# A nanobody against the helical face of Alba

The binder covers a largely nonpolar helical face, edged by a strand and loops, on the DNA/RNA-binding protein Alba from an unclassified Candidatus Bathyarchaeota archaeon.

Target sequence: MTHPPPQTSRDFVVVGLKPVMNYVVACMTLFNAGIGQVMLRARGRHISKTVDTINMLRSVFLKDLVVDGIEIGTDKHMSPEGKELFVSTIEIRISNP

Starting nanobody, 117 residues: QWQLVESGGGLVQAGGSLRLSCTASGFLVSDLLMGWYRQTAGNEREWVAFILLRGLLLYADSVKGRFTISRDNAKNTVYLQMNSLKPEDTAVYYCAAFVLEIEDMSWGQGTPVTVSS

Every structure and binding verdict here comes from computation, not experiment. Numbering runs sequentially along each chain rather than by an antibody scheme. All swaps are in the binder, and each mutant is built from and compared with the current lead, the best design so far.

## R54S

Arg54, in binding loop CDR2, only grazes Alba's Asn32. What happens to binding with serine there? It is predicted to drop. The mutant cannot be placed reliably on the target, which so faint a contact does not explain.

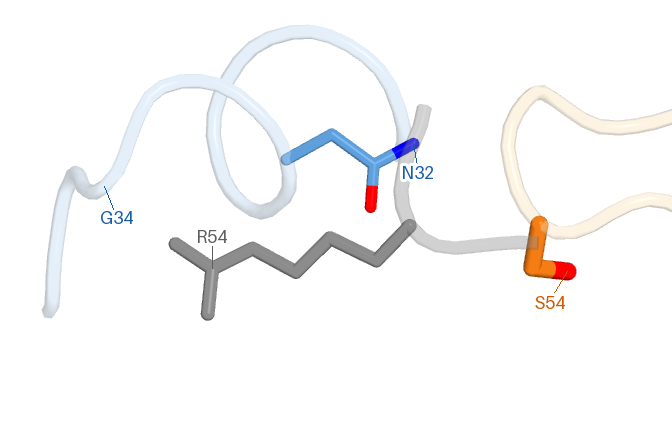
R54S beside target Asn32 and Gly34, with the old side chain gray, the new one orange and target residues blue. Here and below, any dashes link polar atoms that lie close in one sampled model; the text goes by what most predictions agree on, which may be fewer bonds.

## D104I

Asp104 in CDR3 hydrogen-bonds to Alba's Asn22. Does isoleucine weaken or strengthen the association? It weakens it greatly, by prediction, leaving no trustworthy pose. The likely reason is that a hydrocarbon side chain cannot keep that hydrogen bond.

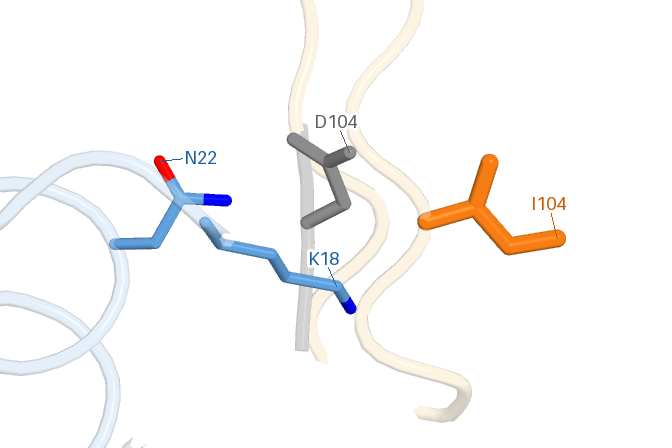
D104I beside target Lys18 and Asn22.

## F50W+R54E

In CDR2, Phe50 rests on Alba's Met21 and Val25, while Arg54 brushes its Asn32. Is binding better with tryptophan and glutamate, or not? It is predicted to be far worse, with no dependable pose. Crowding or charge reversal could be responsible.

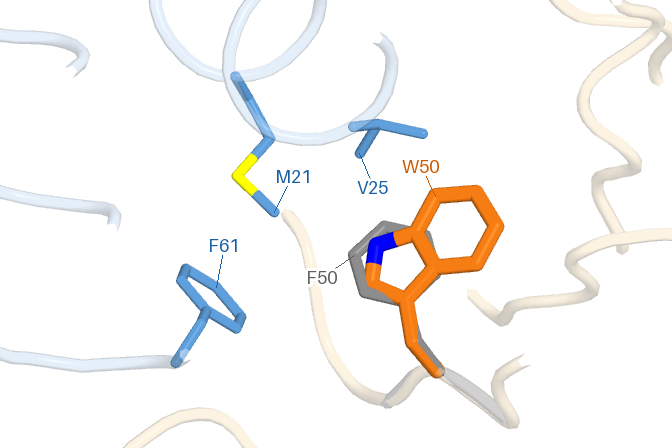
F50W laid onto the earlier design's pose, with target Met21, Val25 and Phe61.

## L58F

Leu58 in CDR2 lies against Alba's Met28 and Phe61. What happens to binding with phenylalanine? Predicted binding goes up, and this mutant becomes the current lead.

The ring keeps the same partners and probably fills this nonpolar patch better. Binder Phe50 now reaches target Phe61, and binder Arg54 hydrogen-bonds to the backbone of target Asn32, although binder Glu103 loses its packing against target Arg10.

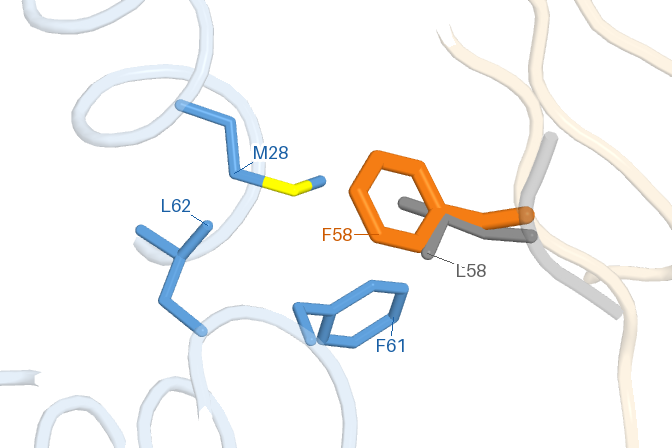
L58F with target Met28, Phe61 and Leu62.

## G26L+F58S

Gly26 in CDR1 has no lasting target contact, while binder Phe58 covers Alba's Met28 and Phe61. Do leucine and serine weaken or strengthen the association? They weaken it in the model.

The pose shifts, Leu26 finds no steady partner, and Ser58 keeps only target Phe61. Losing the ring is the likelier cause, though it is not isolated.

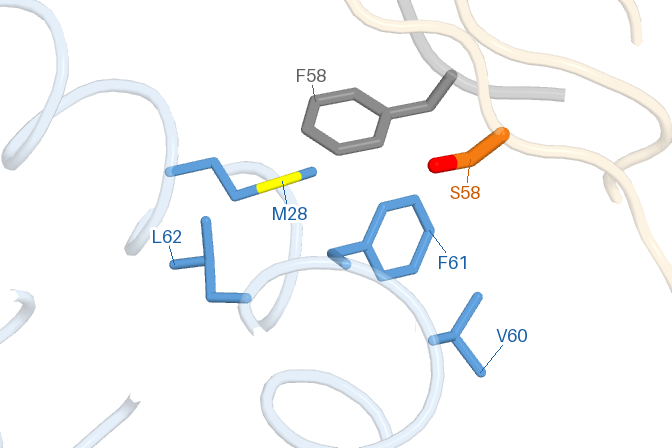
F58S with target Met28, Val60 and Phe61.

## F50N+R54I

Binder Phe50 spans Alba's Met21, Val25 and Phe61, and binder Arg54 bonds to the backbone of its Asn32. Is binding better with asparagine and isoleucine? No, it is computed to be far worse, and no convincing pose emerges. Lost packing and a lost hydrogen bond may both contribute.

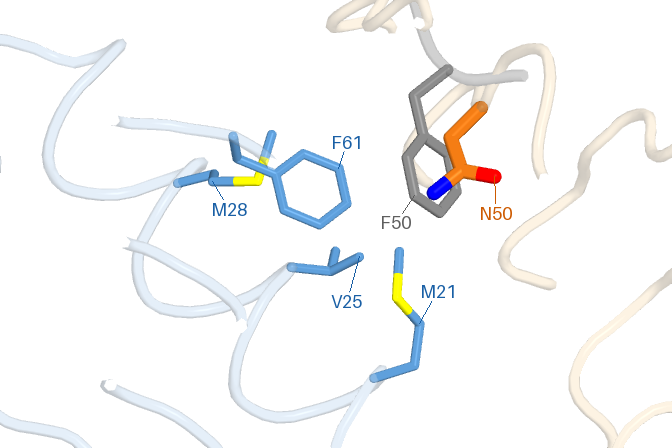
F50N with target Met21, Val25, Met28 and Phe61.

## L32Y+V99I

Leu32 in CDR1 touches Pro5 in Alba's N-terminal loop, while Val99 in CDR3 has no steady partner. What happens to binding with tyrosine and isoleucine? It is expected to rise, and both swaps are kept.

Tyr32 lies against target His3, and Ile99 still makes no lasting contact. The ring may suit that loop, or isoleucine may steady CDR3.

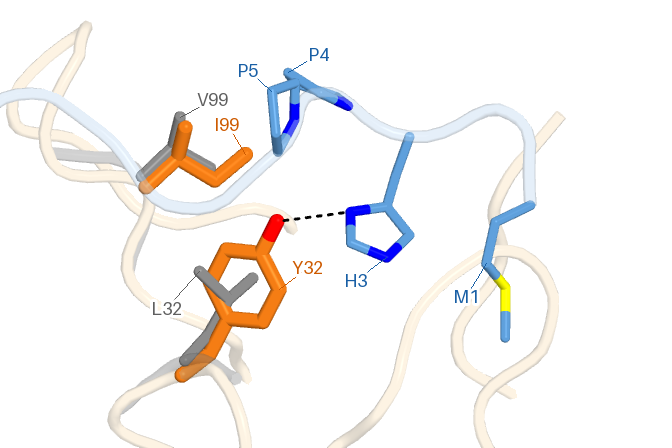
L32Y+V99I with target Met1, His3, Pro4 and Pro5.

## E103Y

Glu103 in CDR3 forms a salt bridge with Alba's Arg10 and bonds through its own backbone to target Asn22. Does tyrosine weaken or strengthen the association? It strengthens it, by prediction, and joins the current lead.

Tyr103 keeps the backbone bond, nestles among target Val13, Val14, Tyr23 and Ala26, and hydrogen-bonds to Val14's backbone. Filling this space between strand and helix probably outweighs the lost salt bridge. Binder Asp104 also gains a salt bridge to target Lys18, though binder Leu100 leaves target Thr29 and Leu30.

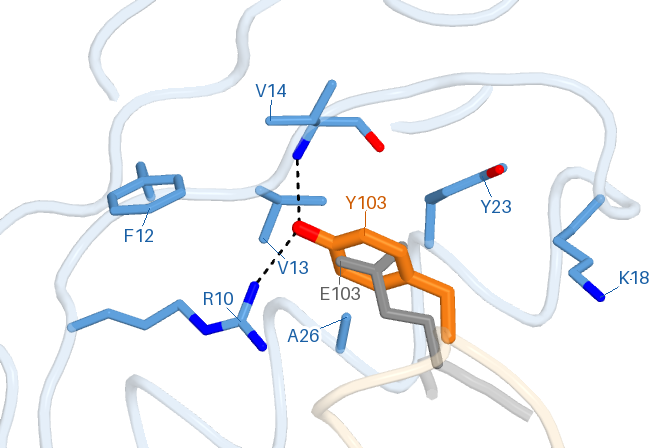
E103Y with target Arg10, Val13, Val14, Tyr23 and Ala26.

## L52I+Y103K

Leu52 in CDR2 leans on Alba's Asn32, and binder Tyr103 sits between strand and helix. Is binding better with isoleucine and lysine, or not? It is modelled as far worse.

Ile52 loses steady contact, and Lys103 only bonds to the backbone of target Ser9. Vacating the tyrosine's niche is plausibly costly, but both swaps give up packing.

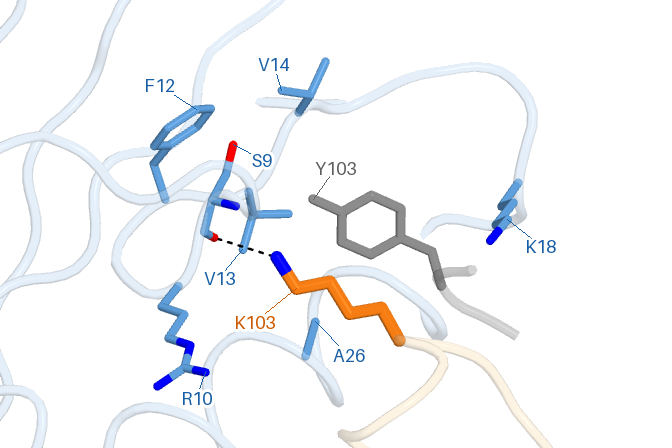
Y103K with target Ser9, Arg10, Val13, Val14 and Ala26.

## F50H+L100Y

Binder Phe50 touches Alba's Met21, Val25, Met28 and Phe61, while Leu100 in CDR3 meets its Arg10 and Ala26. What happens to binding with histidine and tyrosine? Predicted binding goes down.

Tyr100 adds target Leu30 and a hydrogen bond to the backbone of target Phe12, but His50 retains only Met21. The more polar ring's losses may outweigh those gains.

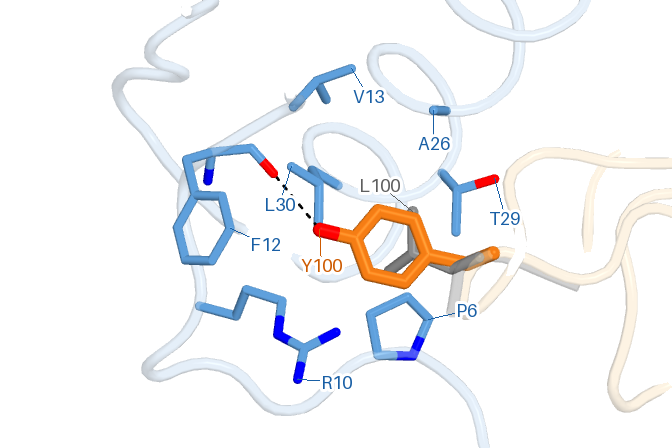
L100Y with target Arg10, Phe12, Ala26 and Leu30.

## L33T

Leu33 in CDR1 sits against Alba's Val25. Does threonine weaken or strengthen the association? Neither, to any clear degree in the model, so leucine stays. Thr33 hydrogen-bonds to target Thr29, perhaps offsetting the lost packing.

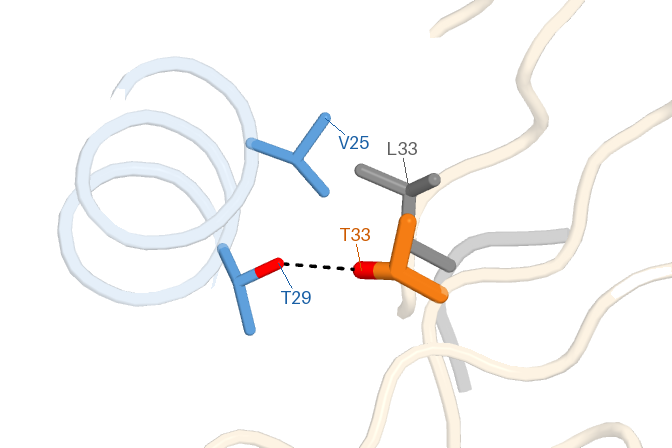
L33T with target Val25 and Thr29.

## L52R

Binder Leu52 rests against Alba's Asn32. Is binding better with arginine, or not? It is predicted to be far worse.

Arg52 still touches Asn32, but binder Phe50 loses target Phe61, and other packing loosens. A long, charged side chain may unsettle its neighbours, though the contacts hardly explain so large a drop.

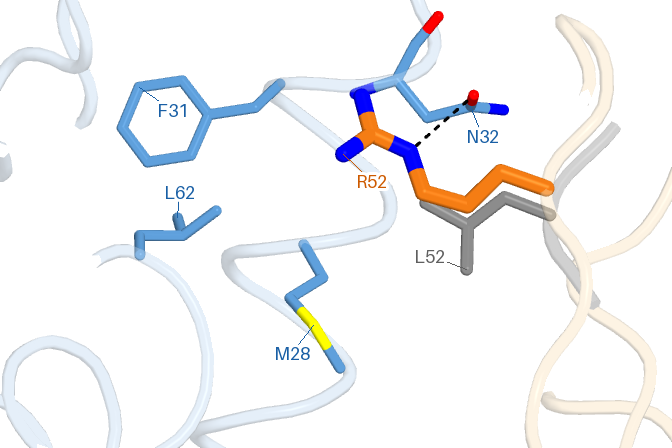
L52R with target Met28, Phe31 and Asn32.

## F58Y

Binder Phe58 covers Alba's Met28 and Phe61. What happens to binding when the ring gains a hydroxyl? It is expected to stay about level, and phenylalanine remains. Tyr58 keeps the same partners, suggesting that the ring does the work.

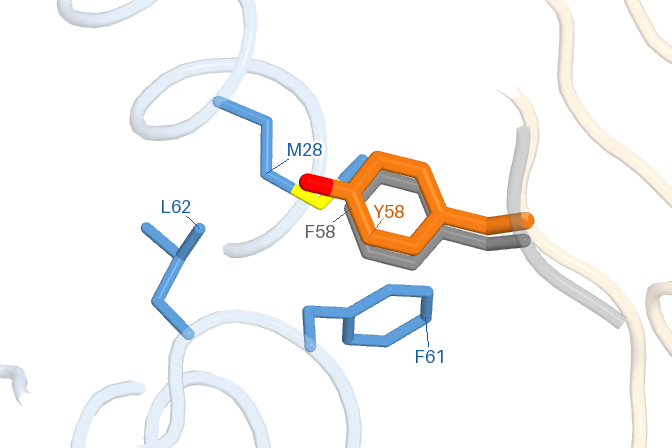
F58Y with target Met28, Phe61 and Leu62.

## L53P+M105F

The backbone of Leu53 in CDR2 bonds to Alba's Asn32, and Met105 in CDR3 touches its Val25. Do proline and phenylalanine weaken or strengthen the association? They strengthen it in the model, and both are carried forward.

Pro53 only skims Asn32, while Phe105 covers target Asn22 as well as Val25. Broader packing may help, as may a stiffer CDR2.

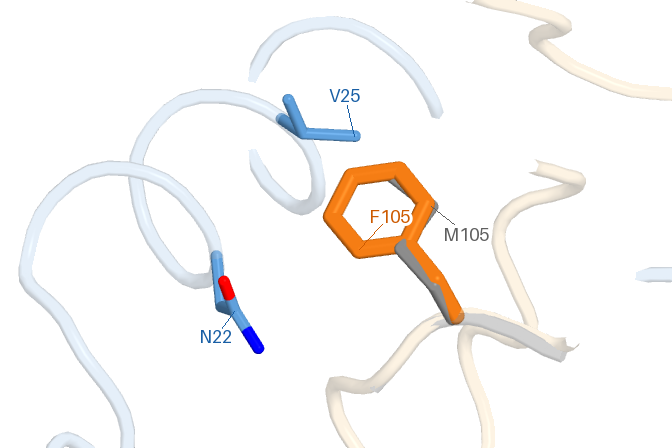
M105F with target Asn22 and Val25.

## F50Y

Binder Phe50 lies among Alba's Met21, Val25, Met28 and Phe61. Is binding better with tyrosine? It is computed to be about unchanged, so the current lead stands. Tyr50 loses Met21 but holds the rest, and new contacts elsewhere, such as binder Leu52 with target Met28, may compensate.

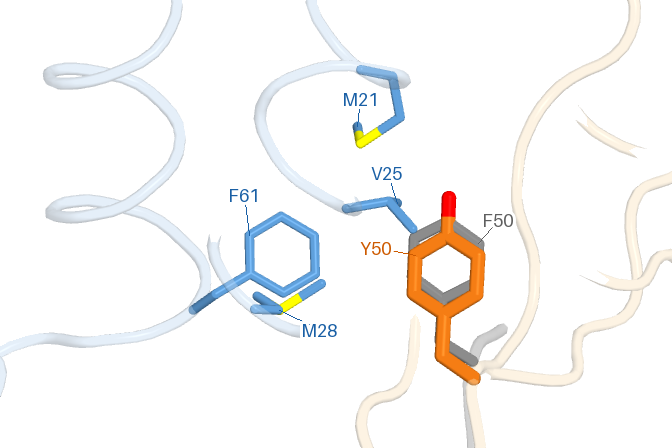
F50Y with target Met21, Val25, Met28 and Phe61.

## L52Y+F98L

Binder Leu52 meets Alba's Asn32, and Phe98 in CDR3 lies across its Asn22, Val25 and Ala26. What happens to binding with tyrosine and leucine? Predicted binding falls steeply.

Tyr52 adds target Met28, Thr29 and a bond to Val25's backbone, yet Leu98 keeps only Val25, and binder Phe50 loses Met28 and Phe61. Tyrosine may displace Phe50, leucine may be too small, or both.

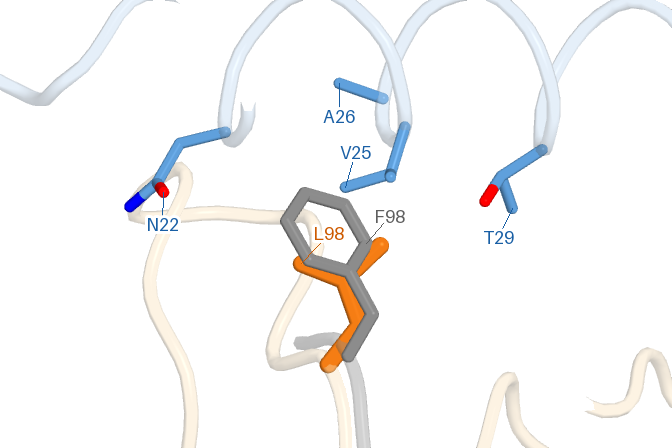
F98L with target Asn22, Val25, Ala26 and Thr29.

## L52H+D104Q

Binder Leu52 touches Alba's Asn32, while binder Asp104 forms a salt bridge with its Lys18 and bonds to its Asn22. Do histidine and glutamine weaken or strengthen the association? They are predicted to weaken it greatly, leaving no reliable pose. The lost charge is a plausible cause, but histidine may share the blame.

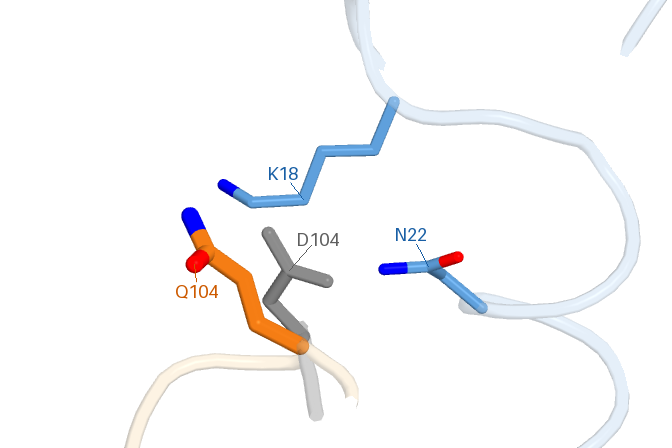
D104Q with target Lys18 and Asn22.

## What Alba wants from a binder

The best design carries L32Y+L53P+L58F+V99I+E103Y+M105F. It has a confidently modelled interface and is predicted to bind far better than the start.

Final sequence: QWQLVESGGGLVQAGGSLRLSCTASGFLVSDYLMGWYRQTAGNEREWVAFILPRGLLFYADSVKGRFTISRDNAKNTVYLQMNSLKPEDTAVYYCAAFILEIYDFSWGQGTPVTVSS

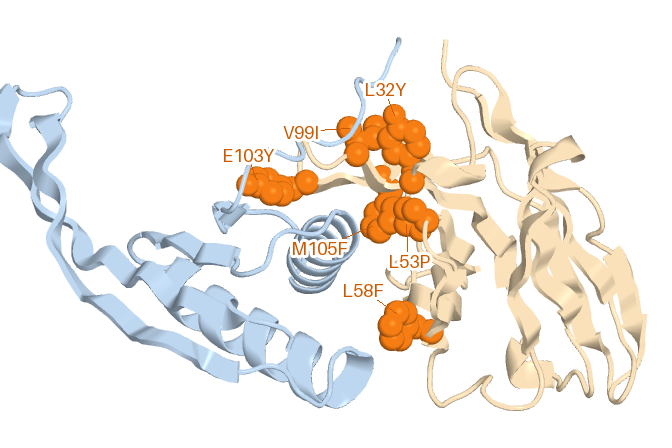
The final complex, with the target pale blue, the binder pale orange and side chains that differ from the start as orange spheres.

The predictions favor aromatic rings over Alba's nonpolar face. Phenylalanine or tyrosine suits binder positions 50 and 58, around target Met28 and Phe61. Tyrosine at 103 supplies both packing and a hydrogen bond to the target strand. Binder Phe98 and Phe105 over target Val25, and binder Tyr32 by the N-terminal loop, also appear favorable, though that evidence comes from paired swaps. The polar anchor is aspartate at 104, facing target Lys18 and Asn22.

The predictions also favor keeping binder Leu52 and Arg54, since every mutant altering either fares worse, while position 33 accepts leucine or threonine. They argue against arginine at 52, serine at 54 and isoleucine at 104. Less certainly, they disfavor tryptophan, histidine or asparagine at 50, and removing the rings at 58, 98 or 103.